# A nanobody against a Sel1 repeat family protein

Target, a Sel1 repeat family protein: MKFRSVSNPVTSTSHGVTPPKRISMRVAEWLLDSPRLGDSPSVKHLAGRLLKQPAREGVVAAQSRLGQLMCRECGNARDRRIGQDLLRQAARAGDDRARRALGEIEG

Starting nanobody (VHH): QWQLVESGGGLVQAGGSLRLSCTASGFTSSIIMMGWYRQTAGNEREWVAFIPLGGDTVYADSVKGRFTISRDNAKNTVYLQMNSLKPEDTAVYYCAALPPDEPPLSWGQGTPVTVSS

Folding the sequences together gives this model.
């Protein structure tokens, strides 16, 4: 099995390895989908950090997953609003998961 | 085909320390997530700590402040430094790794840790 390196701007500054956004998505999805692991607040926080850059870059699945985390797990109105905006972006792009999550919020 | 080999388990008194190691072999690429689970007799495995390639770590609440996970990417090796051990930490500790490909997380054979009171 080989790490895919084609046209990946994976290299960043002086500290450690910054994984490509496909790898950040895979790690975040695995963390969140693992039964007991995904229930932990610390794990959800890490997954959220991993999803920020892909979501910023328009990856629809990242917008959907991060939006749901911010709406359900954050204790403040600012993060909830940011989460709703991410879900709206993903829903406009056709993501059914985001559309259903927005329906539950009744926004 | 790749495999995980855990070592460093043993018998220790409460308050003591152990350092577990796990080496992944047979890989040609970097492992994107490594970590540890543990299992007591008659129970499901529970996660302990994970360290992704980017370096941010997560710990189960029961071990925070006592256990430290680290990795040596050149050797494909993950470590678990276990300090202030309690009898409740008695378990078989399993190394886990997530390769960059689709396959699910893989397990080693486990290394037993016994903490006596």
């Amino acid at each position: 099995m080989k790490f895919r390196s084609v046209s990946n701007p994976v290299t960043s500054t002086s500290h450690g390895v910054t994984p490509p956004k496909r790898i950040s998505m895979r790690v975040a999805e695995w963390l969140l989908d693992s039964p007991r692991l995904g229930d932990s607040p610390s794990v959800k926080h890490l997954a959220g950090r991993l999803l920020k850059q892909p979501a910023r870059e328009g990856v629809v699945a990242a917008q959907s997953r991060l939006g749901q985390l911010m709406c359900r797990e954050c204790g403040n109105a600012r993060d909830r609003r940011i989460g709703q905006d991410l879900l709206r972006q993903a829903a406009r792009a056709g993501d059914d998961r985001a559309r259903r999550a927005l329906g539950e919020i009744e926004g | 085909q790749w495999q995980l080999v855990e070592s460093g388990g043993g018998l220790v008194q409460a308050g003591g320390s152990l350092r577990l190691s796990c080496t992944a072999s047979g890989f040609t690429s970097s492992i994107i997530m490594m970590g540890w689970y543990r299992q007591t007799a008659g129970n499901e495995r529970e996660w302990v700590a994970f360290i992704p390639l980017g370096g941010d770590t997560v710990y189960a609440d029961s071990v925070k402040g006592r256990f430290t996970i680290s990795r040596d990417n050149a050797k494909n090796t993950v470590y678990l430094q276990m300090n202030s051990l309690k009898p409740e930490d008695t378990a078989v500790y399993y190394c886990a790794a997530l390769p960059p490909d689709e396959p699910p997380l893989s397990w080693g054979q486990g290394t037993p840790v016994t903490v006596s009171s």

The site is mostly helical. Target residues Ile23, Val27, Trp30, Leu31, Leu37, Val43 and Leu46 form a nonpolar surface, accompanied by Arg26, Arg36 and Arg49. The nanobody meets it with all three complementarity-determining regions (CDRs) and part of its framework. Numbering is sequential along each chain and follows no antibody scheme.

All structures and binding outcomes here are computational predictions, not measured in any experiment. Each design is made from, and compared with, the parent sequence, meaning the best one so far.

## CDR3 beside target Arg26 and Trp30

The design carrying p.Leu98Glu is far less likely to bind, by the model. In the parent sequence, Leu98 of CDR3 rests against target Trp30; with glutamate there, the nanobody has no reliable modeled placement. A plausible cause is the cost of stripping water from a carboxylate to set it against a largely nonpolar ring.

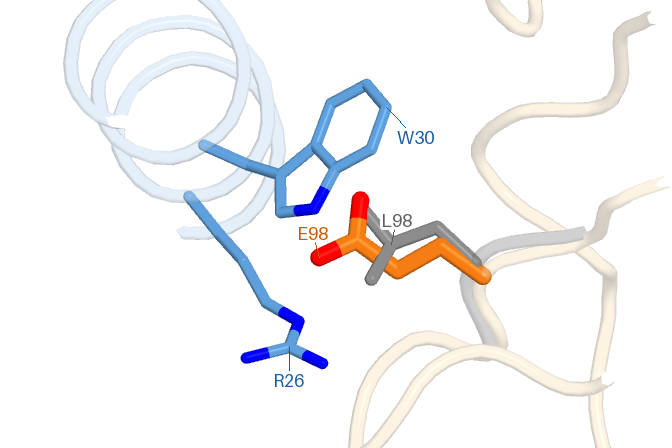
The p.Leu98Glu variant is laid onto the parent's pose near target Arg26 and Trp30, with the old side chain gray, the new one orange and target residues blue. Each close-up shows one of several predicted models, with close polar atoms joined by dashes; the text counts only contacts that most of the models share.

Together, p.Pro100Tyr and p.Pro104Gly give a far better predicted binder, which becomes the parent sequence. Pro100 offers a backbone hydrogen bond to target Arg26. Tyr100 keeps that bond and also lies against target Arg22, Ile23 and Arg26, a setting suited to an aromatic ring, which can cover both aliphatic carbons and flat guanidinium groups. Gly104 grazes target Trp30, where Pro104 has no lasting contact. Elsewhere, binder Pro52 gains target Val27, and binder Pro99 loses its backbone bond to target Arg26. The tyrosine is an attractive explanation, but the two mutations' contributions cannot be separated.

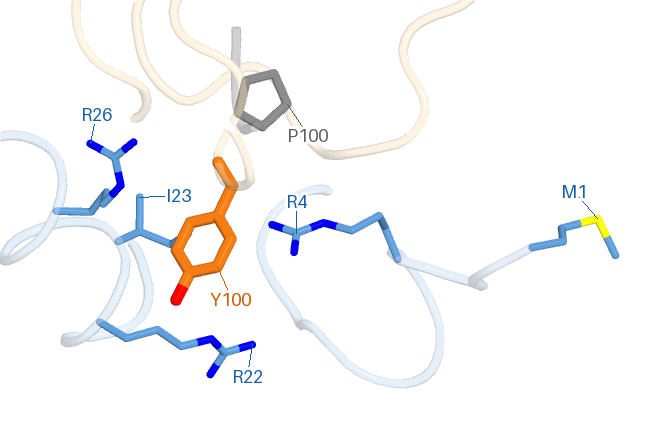
The p.Pro100Tyr mutation is shown with target residues including Arg22, Ile23 and Arg26.

With p.Pro103Lys, predicted binding is essentially unchanged, and proline stays. Either residue only brushes target Arg26 and Trp30, so this side chain probably lies too far toward the edge for the added charge to matter.

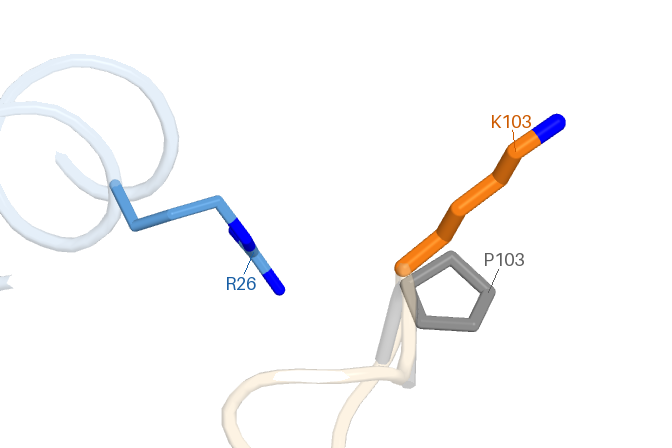
The p.Pro103Lys mutation is shown beside target Arg26.

## CDR2, CDR3 and the nonpolar surface

The combination of p.Pro52Leu and p.Leu105Tyr underperforms severely in silico. In the parent sequence, Pro52 of CDR2 sits against target Val27 and Leu46, while Leu105 of CDR3 meets target Trp30. Both replacements are larger and may crowd these surfaces, but the design yields no dependable pose in which to check, and neither mutation can be singled out.

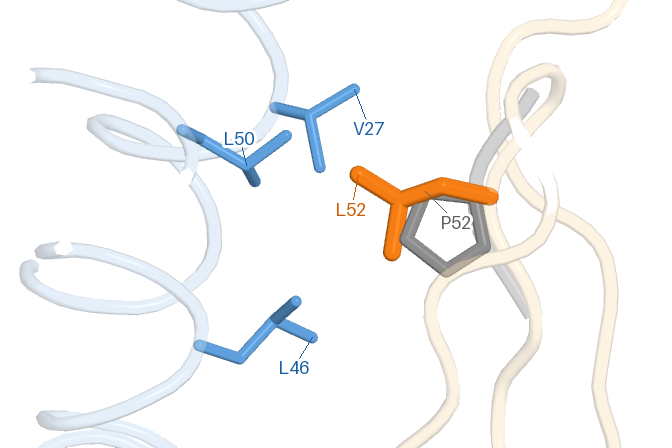
The p.Pro52Leu mutation is overlaid on the parent's pose with target Val27, Leu46 and Leu50.

A design with p.Phe50Tyr and p.Leu105Met is expected to be a much weaker binder. Binder Phe50 ordinarily touches target Trp30 and Leu37, and binder Leu105 shares that tryptophan. The variant cannot be placed with confidence. A hydroxyl in nonpolar surroundings could be costly, as could exchanging branched leucine for flexible methionine.

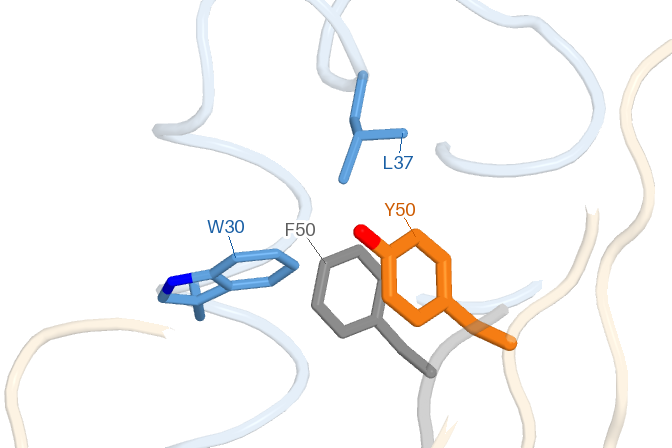
The p.Phe50Tyr mutation is shown with target Trp30 and Leu37.

The CDR2 mutation p.Leu53Ile leaves the nanobody about as likely to bind, by the model, and is not retained. Leu53 contacts target Val10, whereas Ile53 contacts target Pro19. One nonpolar contact with a target loop apparently serves as well as another.

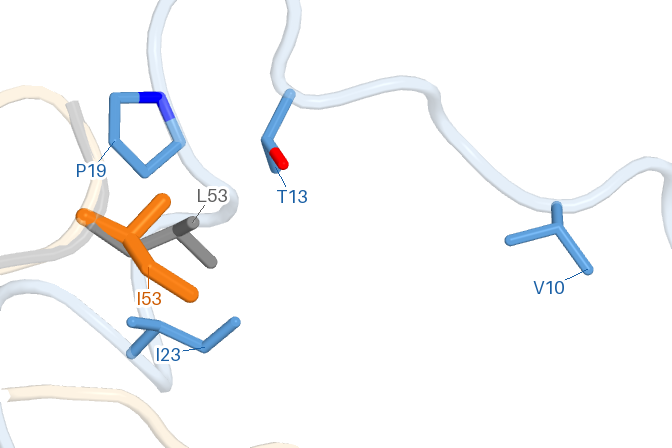
The p.Leu53Ile mutation appears among target Val10, Thr13, Pro19 and Ile23.

Pairing p.Pro52Val with p.Val58Leu produces a poorer predicted binder. Val52 keeps proline's contact with target Val27 but loses target Leu46. Leu58, like the valine it replaces, meets target Ser42, Val43 and Leu46, and it also reaches target Leu31. Meanwhile, framework Lys64 loses its hydrogen bond to target Ser42. The longer reach seems not to repay these losses, though either mutation could be responsible.

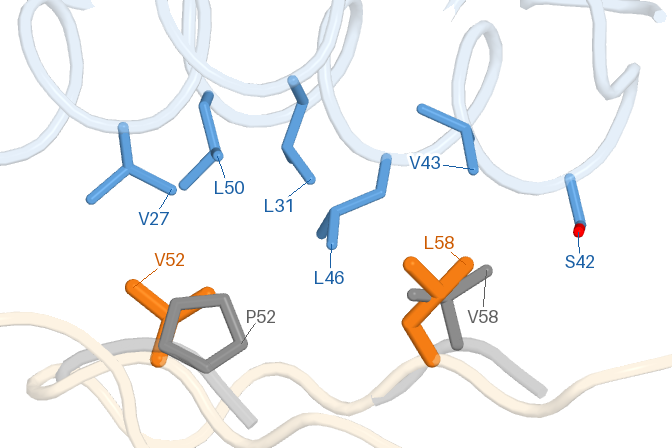
The mutations p.Val58Leu and p.Pro52Val appear with target residues including Val27, Leu31, Ser42, Val43 and Leu46.

The design carrying p.Phe50Leu outperforms the parent sequence in silico and takes its place. Binder Leu50 retains the contact with target Leu37 and gives up phenylalanine's contact with target Trp30. The contacts alone do not explain the gain, although a smaller nonpolar side chain may fit more comfortably here.

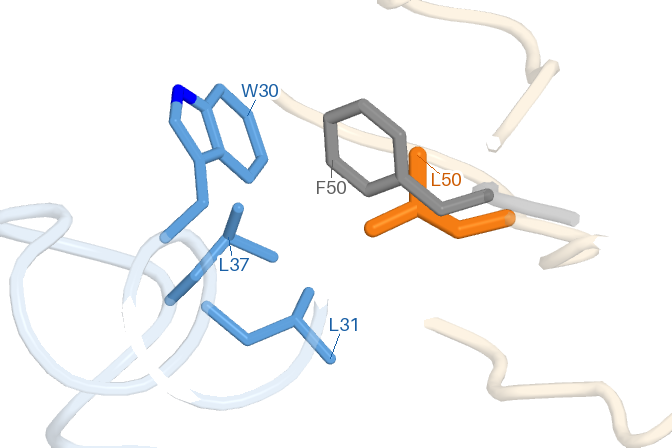
The p.Phe50Leu mutation is shown with target Trp30, Leu31 and Leu37.

In CDR3, p.Glu102Tyr makes no appreciable difference to predicted binding, so glutamate remains. Both residues form a backbone hydrogen bond with target Arg26, an interaction that presumably asks little of the binder's side chain.

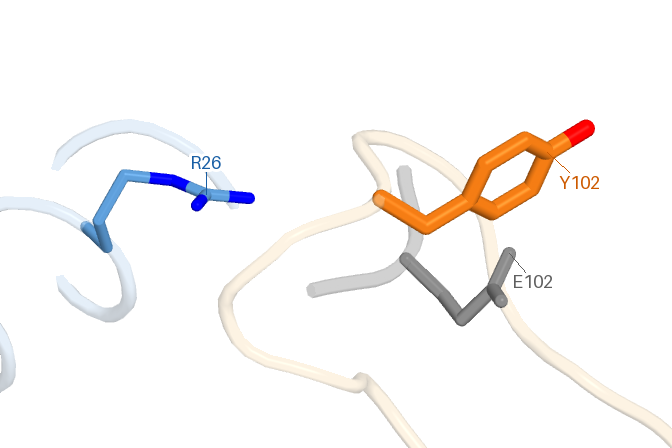
The p.Glu102Tyr mutation is shown beside target Arg26.

With p.Leu50Phe and p.Leu53Asp, the nanobody is much less likely to bind, by the model. Its pose shifts, and the restored Phe50 meets target Leu31 instead of Leu37. Binder Leu53 rests on target Ile23 in the current parent sequence, but Asp53 finds no stable partner. Undoing the favorable mutation at position 50 probably accounts for some of the loss, and a charge near nonpolar Ile23 may add to it.

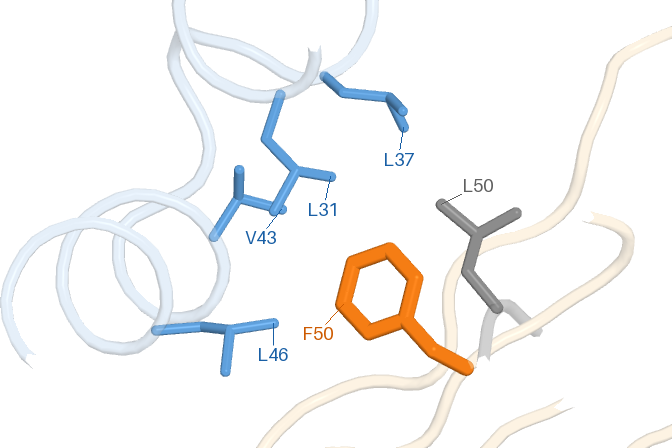
The p.Leu50Phe mutation appears among target Leu31, Leu37, Val43 and Leu46.

Combining p.Val58Asp and p.Tyr100Leu gives a far poorer predicted binder. No convincing complex emerges to compare with the parent's, where Val58 contacts target Ser42, Val43 and Leu46, and Tyr100 covers target Arg22, Ile23 and Arg26. Aspartate would bring charge to a mostly nonpolar patch, and leucine removes the ring beside the arginines. Either change, or both, could explain the result.

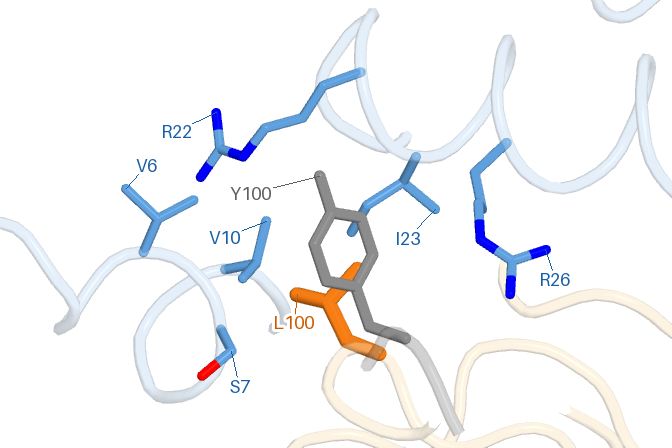
The p.Tyr100Leu mutation is overlaid on the parent's pose near target residues including Arg22, Ile23 and Arg26.

The design with p.Leu50Met and p.Leu98Trp underperforms by a wide margin in silico. Position 50 trades target Leu37 for Trp30, while binder Trp98 extends beyond target Trp30 to Arg26 and Val27. Other contacts disappear: binder Ile32 leaves target Arg26, Pro52 leaves target Val27, and Leu53 leaves target Ile23. The bulky indole may gain its contacts by displacing its neighbors, though methionine may share responsibility.

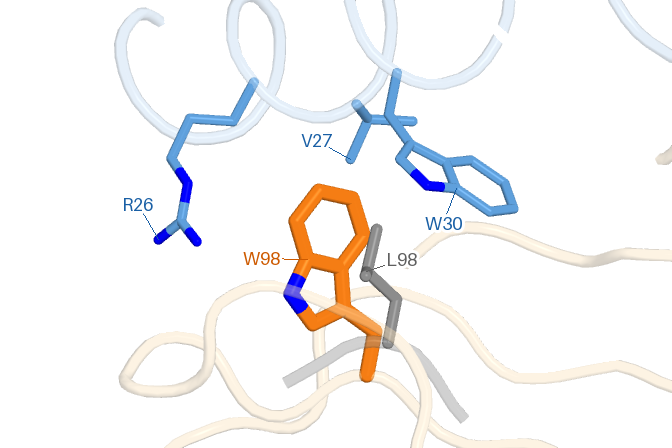
The p.Leu98Trp mutation is shown with target Arg26, Val27 and Trp30.

Introducing p.Leu53Ser with p.Glu102Tyr yields a comparable predicted binder, and the parent sequence stands. The pose shifts, and Ser53 only skims target Arg4 and Ile23, in place of leucine's firmer contact with the latter. Tyr102 preserves the backbone bond to target Arg26, and binder Tyr100 gains a hydrogen bond to the backbone of target Lys21. Since p.Glu102Tyr is neutral alone, position 53 appears to accept a small, uncharged polar residue.

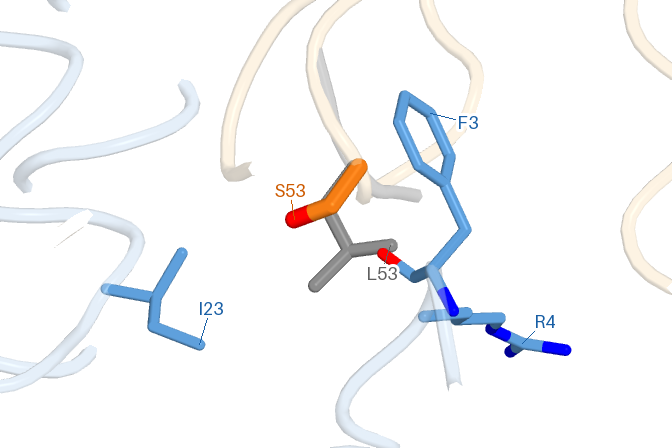
The p.Leu53Ser mutation is shown near target Phe3, Arg4 and Ile23, with the parent laid onto the new pose.

## CDR1 and the neighboring loops

The CDR1 mutation p.Thr28Gln performs on a par with the parent sequence in silico and is not carried forward. Although the pose moves, neither threonine nor glutamine holds a contact with the target, which suggests a position outside the working interface.

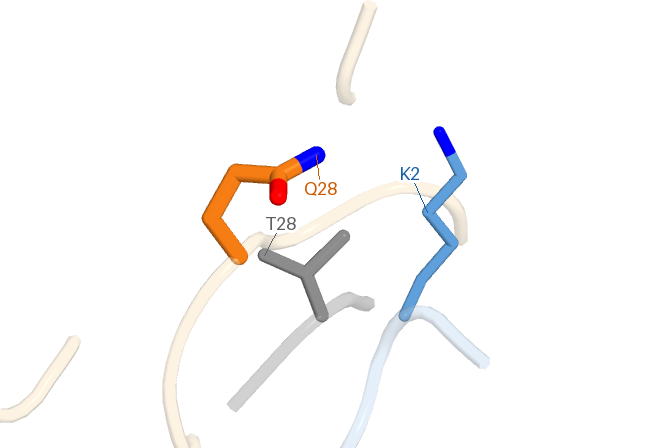
The p.Thr28Gln mutation is shown with target Lys2.

A nanobody bearing p.Leu98Asn and p.Pro103Ala is expected to be a far weaker binder. Leu98 packs against target Trp30 and, in the current parent sequence, Pro103 makes a backbone hydrogen bond to it. Both interactions fade to glancing contacts, and binder Pro52 loses target Val27. A polar residue at 98 is a likely cause, given the glutamate result, but losing proline's backbone constraint may also matter.

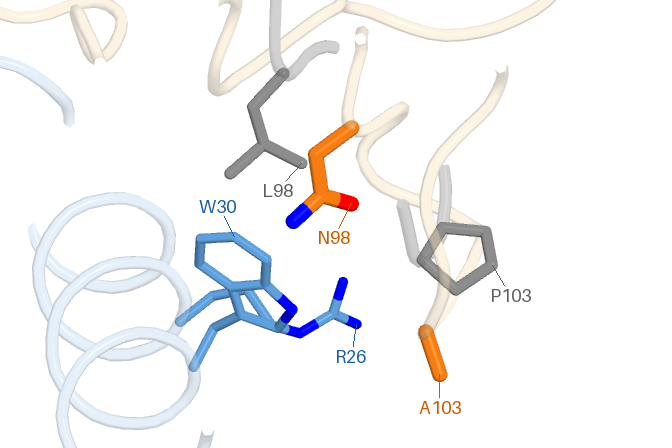
The mutations p.Leu98Asn and p.Pro103Ala appear beside target Arg26 and Trp30.

Joining p.Thr28Gln to p.Leu105Trp makes binding far less likely, by the model. Gln28 again has no steady contact and is neutral alone, so the evidence points to Trp105. Like leucine, it lies against target Trp30, but the interface changes elsewhere: binder Met33 gains target Val27, while Leu53 loses target Ile23 and Asp56 loses target Leu46. Accommodating the larger ring may loosen the fit of CDR2.

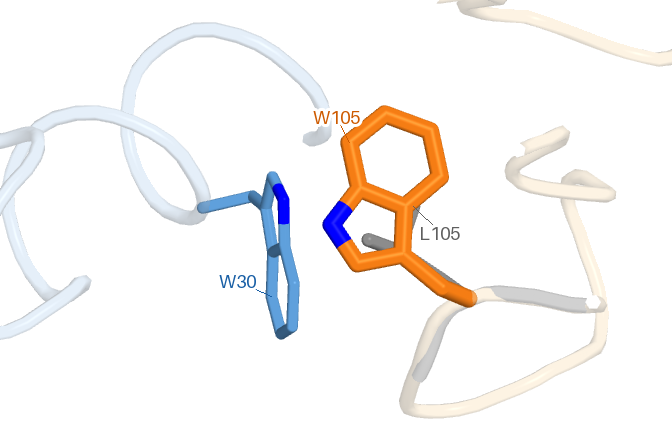
The p.Leu105Trp mutation is shown at target Trp30, with the parent laid onto the new pose.

With p.Ser30Asp, expected binding stays about level, and serine is kept. Binder Ser30 lightly touches target Val10; in a shifted pose, Asp30 lightly touches target Ile23. So marginal a position probably leaves the carboxylate in water.

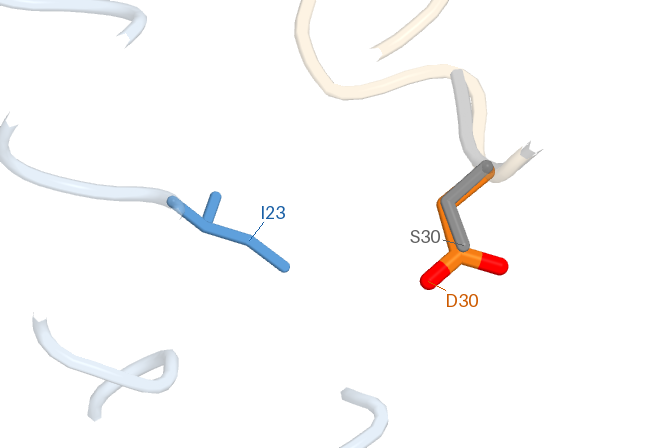
The p.Ser30Asp mutation is shown near target Ile23, with the parent laid onto the new pose.

The design combining p.Ile32Phe and p.Leu53Ser is a much poorer predicted binder. Phe32 meets the same target residues as isoleucine, namely Ile23, Arg26 and Val27, while Ser53 loses hold of target Ile23. Binder Tyr100 no longer lies against target Arg26, and Asp56 moves its packing from target Leu46 to Arg49. Because Ser53 is tolerated in an earlier design, phenylalanine is the likelier cause, perhaps by crowding the target helix that both it and binder Tyr100 contact.

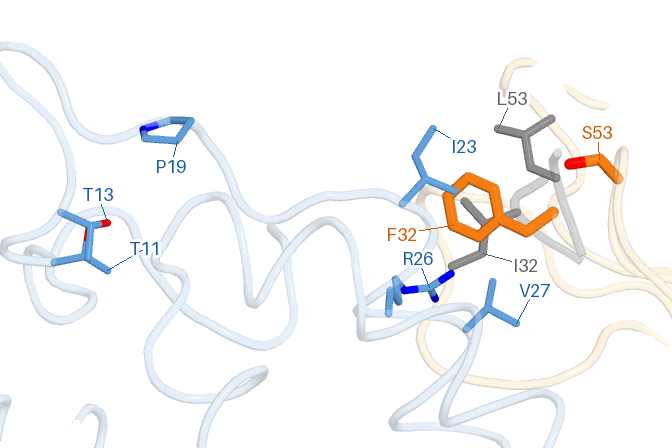
The mutations p.Ile32Phe and p.Leu53Ser appear with target residues including Pro19, Ile23, Arg26 and Val27.

## The interface as a whole

The best design of the series carries p.Phe50Leu, p.Pro100Tyr and p.Pro104Gly. It is expected to be a far stronger binder than the starting nanobody, although confidence in its modeled interface is only moderate.

Its sequence: QWQLVESGGGLVQAGGSLRLSCTASGFTSSIIMMGWYRQTAGNEREWVALIPLGGDTVYADSVKGRFTISRDNAKNTVYLQMNSLKPEDTAVYYCAALPYDEPGLSWGQGTPVTVSS

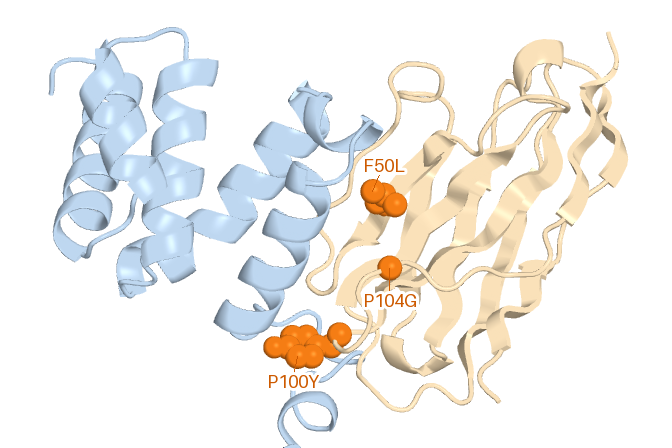
The whole complex shows the target in pale blue and the nanobody in pale orange, with orange spheres marking the side chains that differ from the start.

The predictions favor a binder that covers the target's nonpolar helical surface with side chains of modest size. Binder Leu98 and Leu105 meet target Trp30, Ile32 meets target Ile23, Arg26 and Val27, and binder Leu50, preferred to phenylalanine, meets target Leu37. Binder Pro52 and Val58 extend the cover toward target Val43 and Leu46. An aromatic ring appears welcome at binder position 100, beside target Arg22 and Arg26, although its gain is seen only together with Gly104. Binder Met33 and Trp47 add packing, Asp56 forms a salt bridge with target Arg49, and Lys64 bonds to target Ser42, but no design tests alternatives to them.

The predictions disfavor charged or polar residues at binder position 98 and large rings at 32 and 105. Paired mutations also suggest, less firmly, avoiding tryptophan at 98, replacements for Pro52, and aspartate at 53 or 58. There is more freedom at the edge, where Gln28, Asp30, Ile53 or Ser53, Tyr102 and Lys103 are tolerated. At the center, the models favor side chains that fit without disturbing their neighbors, even over those that touch more of the target.